Side-chain replacements in a minibinder for a YbjN domain-containing protein

The target is a YbjN domain-containing protein from Chitinophagaceae.

Target sequence: MSTVEFVHAYIHRLCRQLGANADAIYNAKTGAWYFSRGASTIEVFLTNVGDNEETGRIFFRCIAPIYTITTNPIRQFELYQKMLELNTRHMGIKLALIPDKQLICVISERDIEGMDYGEFITVITDISYWAGYFETSLKEQFGKP

Starting binder sequence: MTLEEKKAAISSLASILFFEGKKMSDEERSAIASEMERIAKEAGSENLTDFEKIFVLAYKESQ

In silico complex, binder last:
């Protein structure tokens, strides 16, 4: 069984434990599974970094939206500076801008090589803890979006 | 508590375990996990998001 097939099996195993159907949360157009979190969803998918799947590295990636930018440009500069500072202070997690949507996300990712189910669960749970932490930090400094 | 307060409590307890769990005794971690499970049962699984259920499952099985 390939490493990709292991990760697909992990997603299906998790969904069975949730009483859910992995196919029902899968979107074929994006190639991602969408797990609900609060009022939003966390996008979970595999992505290849390289020229093709046979020669590239494959990453398991989770993206959690946390903040919609509605502030004026002056406050946006301060917001982006804060994101860079937070990225420096915290390990294994990152804040990112989705520019077309004026949306700040938290991203967690790792190479799928050698990833077992426990490590898979850790990646998927960690994103939610950090999303909550960063959402609170940004809201406290910059207000509700 | 309202449903929204129950959901927030599950996430808050999970966050405490995530950030401070290694400083806790087995008994302290188990008590927090049990409280999460109790709140989840009161809310009803059909009223919880996927991640709230994941939090309860993750800490229940790790104990």
């Amino acid at each position: 069984m390939s490493t990709v097939e292991f990760v697909h099996a992990y997603i299906h195993r998790l969904c069975r434990q949730l009483g859910a159907n992995a196919d029902a949360i899968y979107n074929a157009k994006t190639g991602a599974w969408y797990f609900s979190r609060g009022a939003s969803t966390i996008e979970v998918f595999l992505t290849n970094v390289g020229d093709n799947e046979e020669t590239g590295r494959i990453f398991f990636r989770c993206i959690a939206p946390i903040y919609t930018i509605t502030t004026n440009p002056i406050r946006q500069f301060e917001l982006y500076q804060k994101m860079l500072e937070l990225n420096t202070r915290h390990m294994g997690i990152k804040l990112a801008l989705i520019p077309d949507k004026q949306l700040i996300c938290v991203i967690s990712e790792r190479d799928i090589e050698g990833m077992d189910y426990g490590e898979f669960i850790t990646v998927i749970t960690d994103i939610s803890y950090w999303a909550g932490y960063f959402e609170t930090s940004l809201k406290e400094q910059f207000g509700k979006p | 508590m309202t449903l929204e307060e129950k959901k927030a409590a599950i996430s808050s307890l999970a966050s405490i375990l995530f950030f401070e769990g290694k400083k806790m005794s087995d008994e302290e971690r188990s008590a927090i996990a049990s409280e999460m499970e109790r709140i989840a049962k009161e809310a009803g699984s059909e009223n919880l998001t996927d991640f709230e259920k994941i939090f309860v499952l993750a800490y229940k099985e790790s104990q």

All structures and outcomes here are computed predictions, with no experimental measurement behind them.

Does the binder hold the target more tightly with Asp50 to Asn, in its third helix?

Result: Seemingly not; its predicted grip loosens, and the starting design remains the running best. Asp50 lies against the target's strand at Phe35 and Ser36, hydrogen bonding to Ser36 through both backbone and side chain. Asn trades an accepting oxygen for a donating amide group, which may upset this network, though the variant cannot be placed reliably enough to tell.

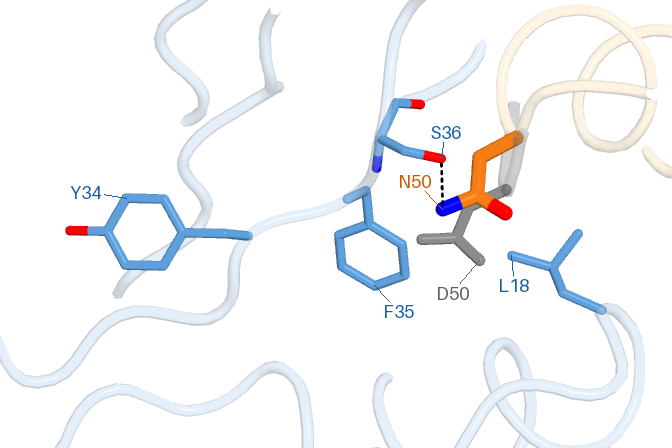
Asp50 to Asn near target Phe35 and Ser36, with the old side chain gray, the new one orange and target residues blue. Each close-up shows one of several predicted models, with close polar atoms joined by dashes; the discussion ignores those that don't recur across predictions.

Does Phe51 to Gln, in the binder's third helix, favour or disfavour binding?

Result: It favours predicted binding and joins the running best. Phe51 touches target Phe35, Arg37, Ile42, Ile124 and Ser128. Gln keeps the Arg37 contact and the backbone hydrogen bond to Ser36, and adds a hydrogen bond to the backbone of Ser128, which may repay the lost nonpolar surface. Binder Ile54 leaves target Leu14 and, along with binder Ala58, meets target Thr125.

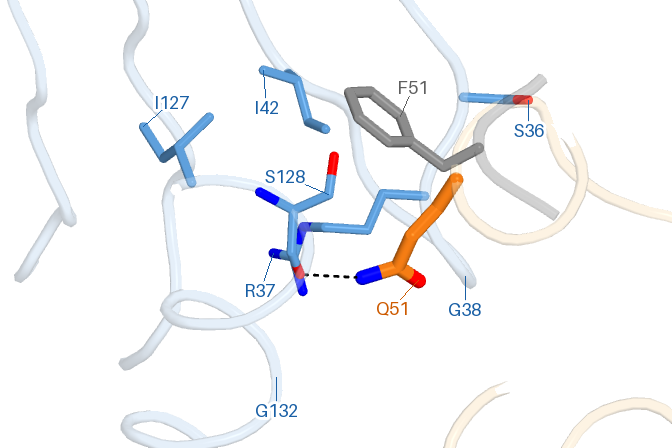
Phe51 to Gln beside target Ser36, Arg37, Ile42 and Ser128.

How do Phe18 to Trp in the binder's first helix and Lys53 to Ile in its third affect the bound state?

Result: The modelled bound state is greatly destabilised, and both are dropped. Phe18 rests on target Tyr129 and Trp130, while Lys53 hydrogen bonds to the backbone of target Leu18. Trp needs more room and Ile cannot make that side-chain bond, but the variant has no dependable placement, and either replacement could be responsible.

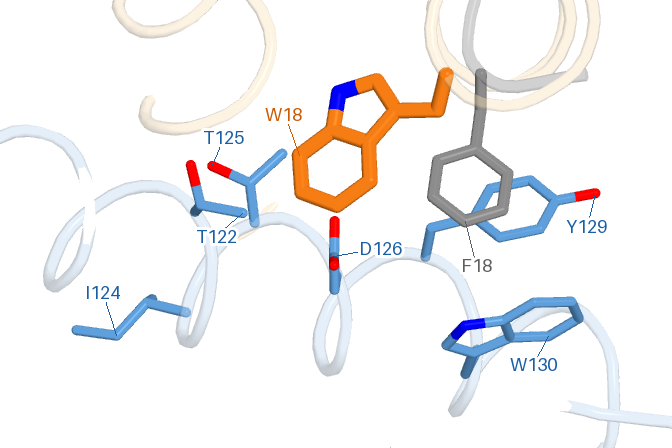
Phe18 to Trp, laid onto the earlier design's pose, near target Thr125, Asp126, Tyr129 and Trp130.

Does the variant with Phe19 to Gln, in the binder's first helix, outperform the running best?

Result: Yes, it is predicted to bind better, and Gln19 is carried forward. Phe19 touches the target's aromatic Tyr129, Trp130 and Tyr133. Gln touches only Tyr129 but also hydrogen bonds to it, suggesting that a polar partner for this tyrosine is worth more than broad ring contact. The gain comes even though binder Glu61 loses a hydrogen bond to target Gln17.

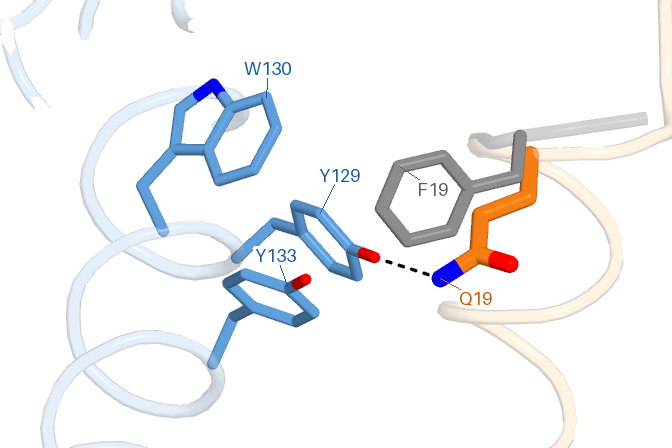
Phe19 to Gln beside target Tyr129, Trp130 and Tyr133.

What happens to binding when the binder carries Thr2 to Asp near its N-terminus and Phe55 to Leu in its third helix?

Result: Predicted binding improves, and both are kept. Position 2 has no lasting target contact either way, while Leu55, like Phe, sits against target Ser128 and Tyr129. Binder Ser15 gains a hydrogen bond to Tyr129 and Gln51 settles against target Ile42 and Ser128, although binder Phe18 and Gln19 lose some contact. The smaller Leu may let its neighbours seat better, but this step cannot separate the two replacements.

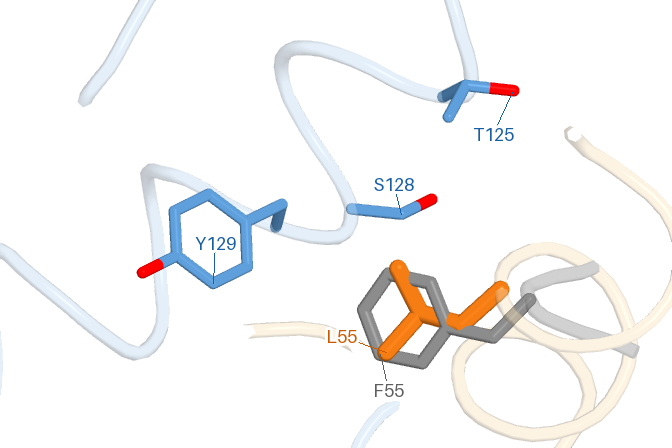
Phe55 to Leu near target Thr125, Ser128 and Tyr129.

Does the binder grip more tightly with Gln19 to Ile and Leu55 to Glu?

Result: Seemingly not; the modelled grip loosens, and neither is kept. Ile19 touches target Tyr129 but cannot supply Gln's hydrogen bond. Glu55 only grazes target Ser128, where Leu covered both residues. Binder Ser15 and Lys53 also lose their hydrogen bonds to the target. Both replacements weaken contact around Tyr129, so either may contribute.

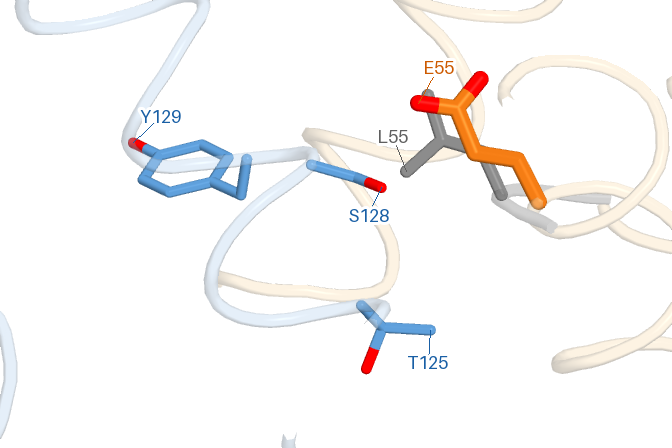
Leu55 to Glu beside target Thr125, Ser128 and Tyr129.

Do Ser15 to Glu, in the binder's first helix, and Asp50 to Asn together favour or disfavour binding?

Result: They strongly disfavour predicted binding and are discarded. Glu15 still touches target Tyr129 but loses Ser's hydrogen bond. Asn50 retains only a remnant of Asp's hydrogen bonding to target Ser36, and binder Thr49 and Gln51 let go of Ser36 too. This loosening along the strand fits the earlier setback with Asn50 alone, though Glu15 may add to the cost.

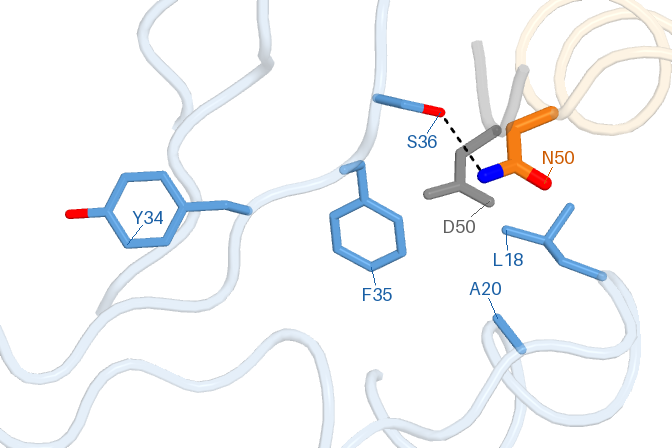
Asp50 to Asn near target Leu18, Tyr34, Phe35 and Ser36.

What is the impact of Ser15 to Trp and Leu55 to Asp in the binder on the bound state?

Result: The computed bound state is sharply destabilised, and the running best stands. Trp15 spreads over target Tyr129, Gly132 and Tyr133 but gives up the hydrogen bond to Tyr129. Asp55 hydrogen bonds to target Ser128 while losing Leu's nonpolar contact with Ser128 and Tyr129. The new contacts apparently do not make up for the old, and the cost cannot be divided between the replacements.

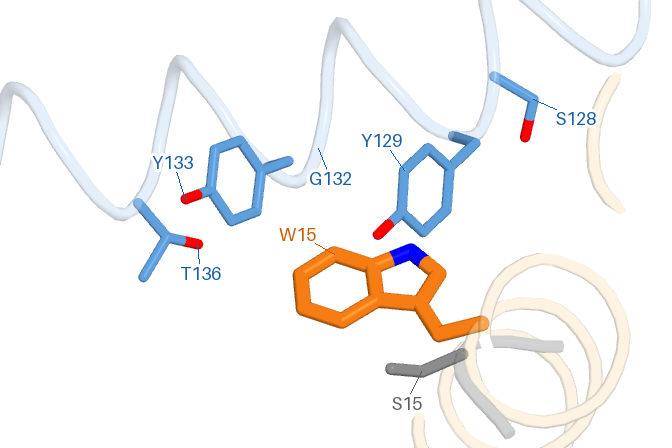
Ser15 to Trp beside target Tyr129, Gly132 and Tyr133.

Does the binder with Leu55 to Ala outperform the running best?

Result: No, it is predicted to underperform, so Leu55 stays. Ala makes no lasting contact where Leu reaches target Ser128 and Tyr129. Binder Ser15 also loses its hydrogen bond to Tyr129, and Gln51 leaves target Ile42. Since Ala adds no charge, the position seems to need enough nonpolar bulk to fill the space.

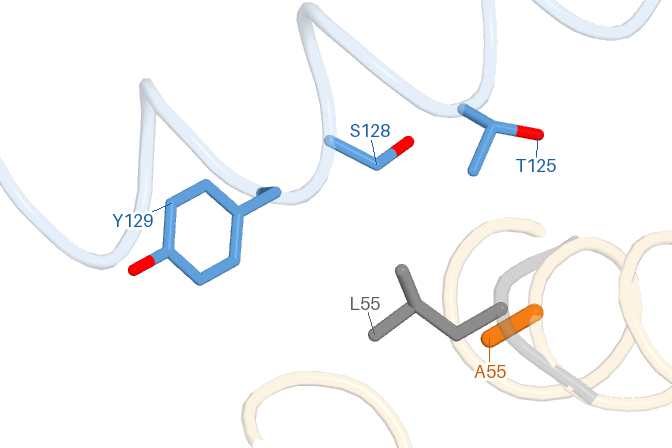
Leu55 to Ala near target Thr125, Ser128 and Tyr129.

What happens to binding when the binder carries Phe18 to Val?

Result: Predicted binding stays about level, and Phe18 is retained. Phe lies against target Thr125 and Tyr129, whereas Val touches Tyr129 and Trp130. One nonpolar contact is exchanged for another, so an aromatic ring does not appear essential here.

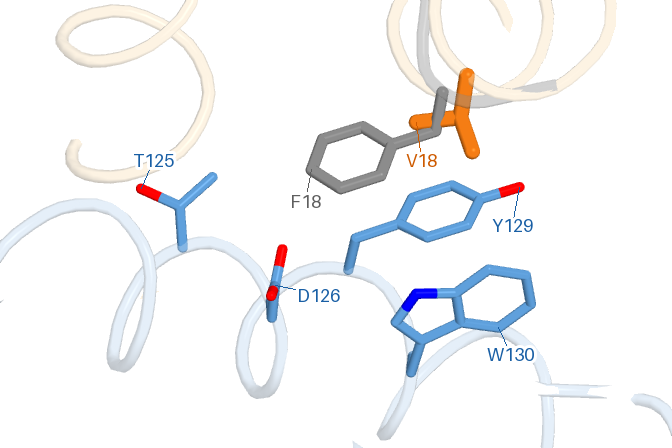
Phe18 to Val beside target Thr125, Tyr129 and Trp130.

Does the binder hold on more tightly with Glu61 to Leu, late in its third helix?

Result: Seemingly yes; the predicted grip tightens, and Leu61 enters the running best. Glu61 forms a salt bridge with target Arg13, hydrogen bonds to Gln17 and touches Ile121. Leu keeps only the Ile121 contact, while binder Gln19 gains contact with target Tyr129 and Trp130. A nonpolar partner may suit Ile121 better, and polar bonds that compete with water can be worth less than they look.

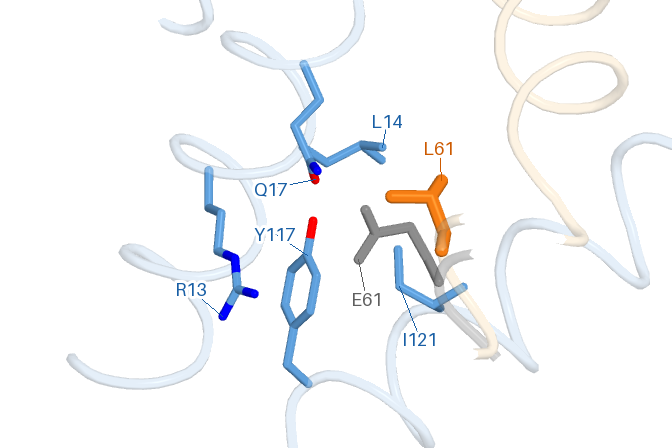
Glu61 to Leu near target Arg13, Gln17 and Ile121.

Does Ser12 to Gly, in the binder's first helix, favour or disfavour binding?

Result: It does neither appreciably in the prediction, and Ser12 stays. Neither residue keeps in touch with the target, which probably explains the indifference, even though Gly tends to weaken helices.

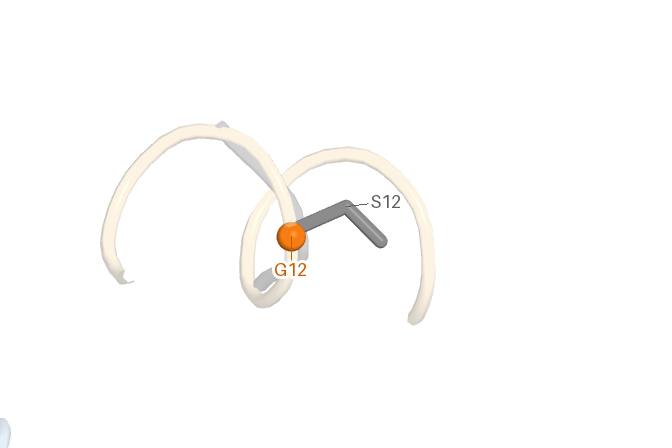
Ser12 to Gly, with no target residue close enough to be drawn.

How does Thr49 to Gln, in the loop before the binder's third helix, affect the bound state?

Result: The modelled bound state is severely destabilised, and Thr49 stays. Thr sits against target Ser36 and Arg37, right beside the hydrogen bonds of binder Asp50. A longer, more flexible Gln might disturb that fit or the loop's shape, but the variant's placement is too uncertain to show a cause.

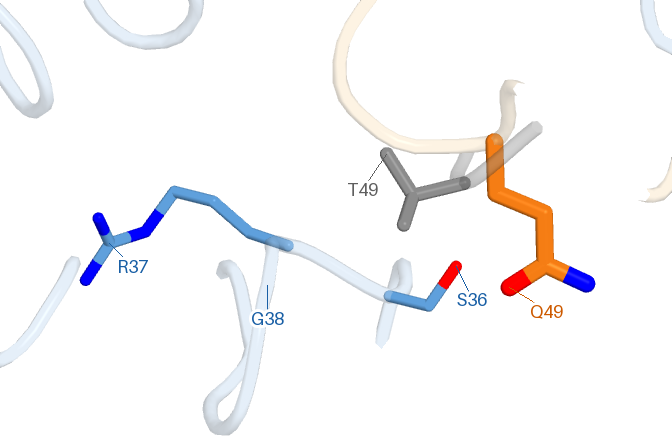
Thr49 to Gln, laid onto the earlier design's pose, beside target Ser36, Arg37 and Gly38.

Does the variant with Leu57 to Met, in the binder's third helix, outperform the running best?

Result: No, predicted performance is on par, and Leu57 is retained. Leu only brushes target Gln17 and Leu18, while the longer Met rests against both. The fuller contact brings no clear gain, perhaps because ordering a flexible side chain has its own cost.

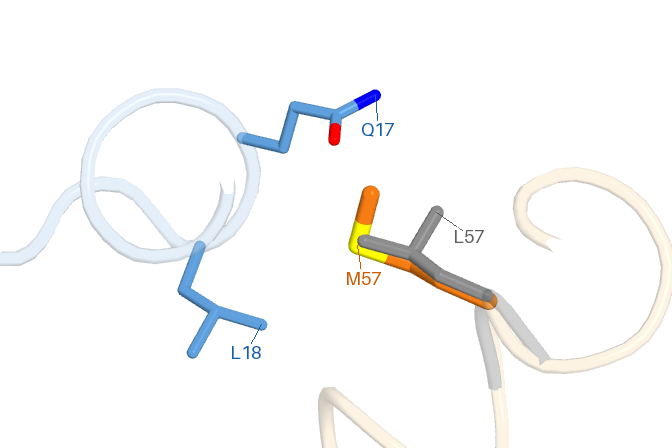
Leu57 to Met beside target Gln17 and Leu18.

What happens to binding when the binder carries Leu55 to Glu alone?

Result: Predicted binding deteriorates, and the replacement is dropped. Glu only skims target Ser128 and Tyr129, and binder Gln19 loses contact with target Trp130. Glu55 is therefore unfavourable even without Ile19, probably because a carboxylate is a poor substitute for Leu's nonpolar surface against the tyrosine.

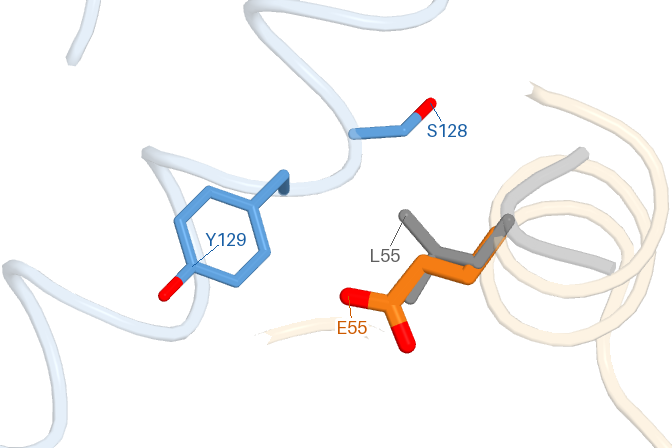
Leu55 to Glu against target Ser128 and Tyr129.

Does the binder grip more tightly with Phe18 to Leu?

Result: Seemingly not; the computed grip loosens, and Phe18 stays. Leu trades target Thr125 for Trp130 while keeping Tyr129, just as Val did without penalty, so its own contacts do not explain the decline. The difference may lie elsewhere: binder Gln19 no longer rests against Tyr129 and Trp130, and binder Ile54 leaves Thr125.

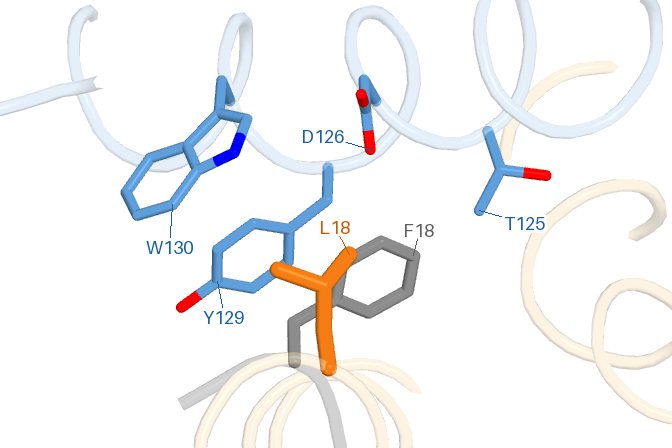
Phe18 to Leu near target Thr125, Tyr129 and Trp130.

The best design overall carries Thr2 to Asp, Phe19 to Gln, Phe51 to Gln, Phe55 to Leu and Glu61 to Leu. It is predicted to bind far better than the start, with a confidently modelled interface.

Final binder sequence: MDLEEKKAAISSLASILFQEGKKMSDEERSAIASEMERIAKEAGSENLTDQEKILVLAYKLSQ

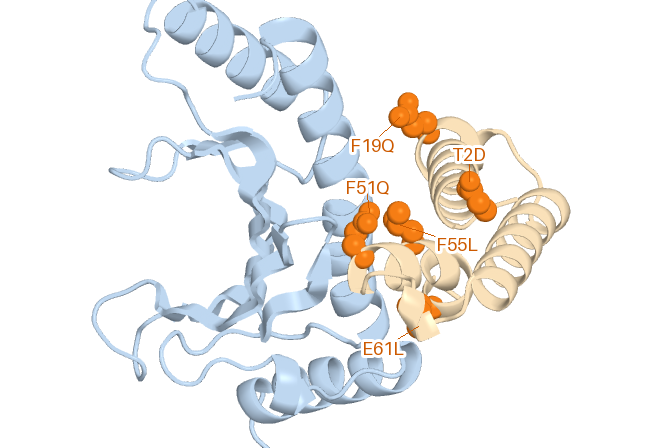
The whole final complex, with the target pale blue, the binder pale orange and side chains that differ from the start as orange spheres.

What does this target want from a binder?

At the target's strand around Ser36, the predictions favour binder Thr49, the hydrogen bonding of Asp50, and a polar Gln51 that reaches across to the backbone of target Ser128. Along the target's helix from Ile121 to Trp130, they favour nonpolar contact from binder Phe18, Ile54, Leu55, Ala58 and Leu61, with Ser15 and Gln19 as hydrogen-bonding partners for target Tyr129. Binder Lys53 and Ile54 also cover target Leu18, though Ile54 and Ala58 are never varied.

The predictions argue against Gln49, Asn50, Leu18, and Ala or an acidic side chain at binder position 55. Binder Glu15, Trp15, Trp18, Ile19, Ile53 and Asp55 appear only in unfavourable pairs, so their individual costs are uncertain, while Gly12, Val18 and Met57 are tolerated. Extra contact alone does not ensure better predicted binding; what appears to count is keeping the hydrogen bonds at target Ser36 and Tyr129 with well-fitted nonpolar side chains nearby.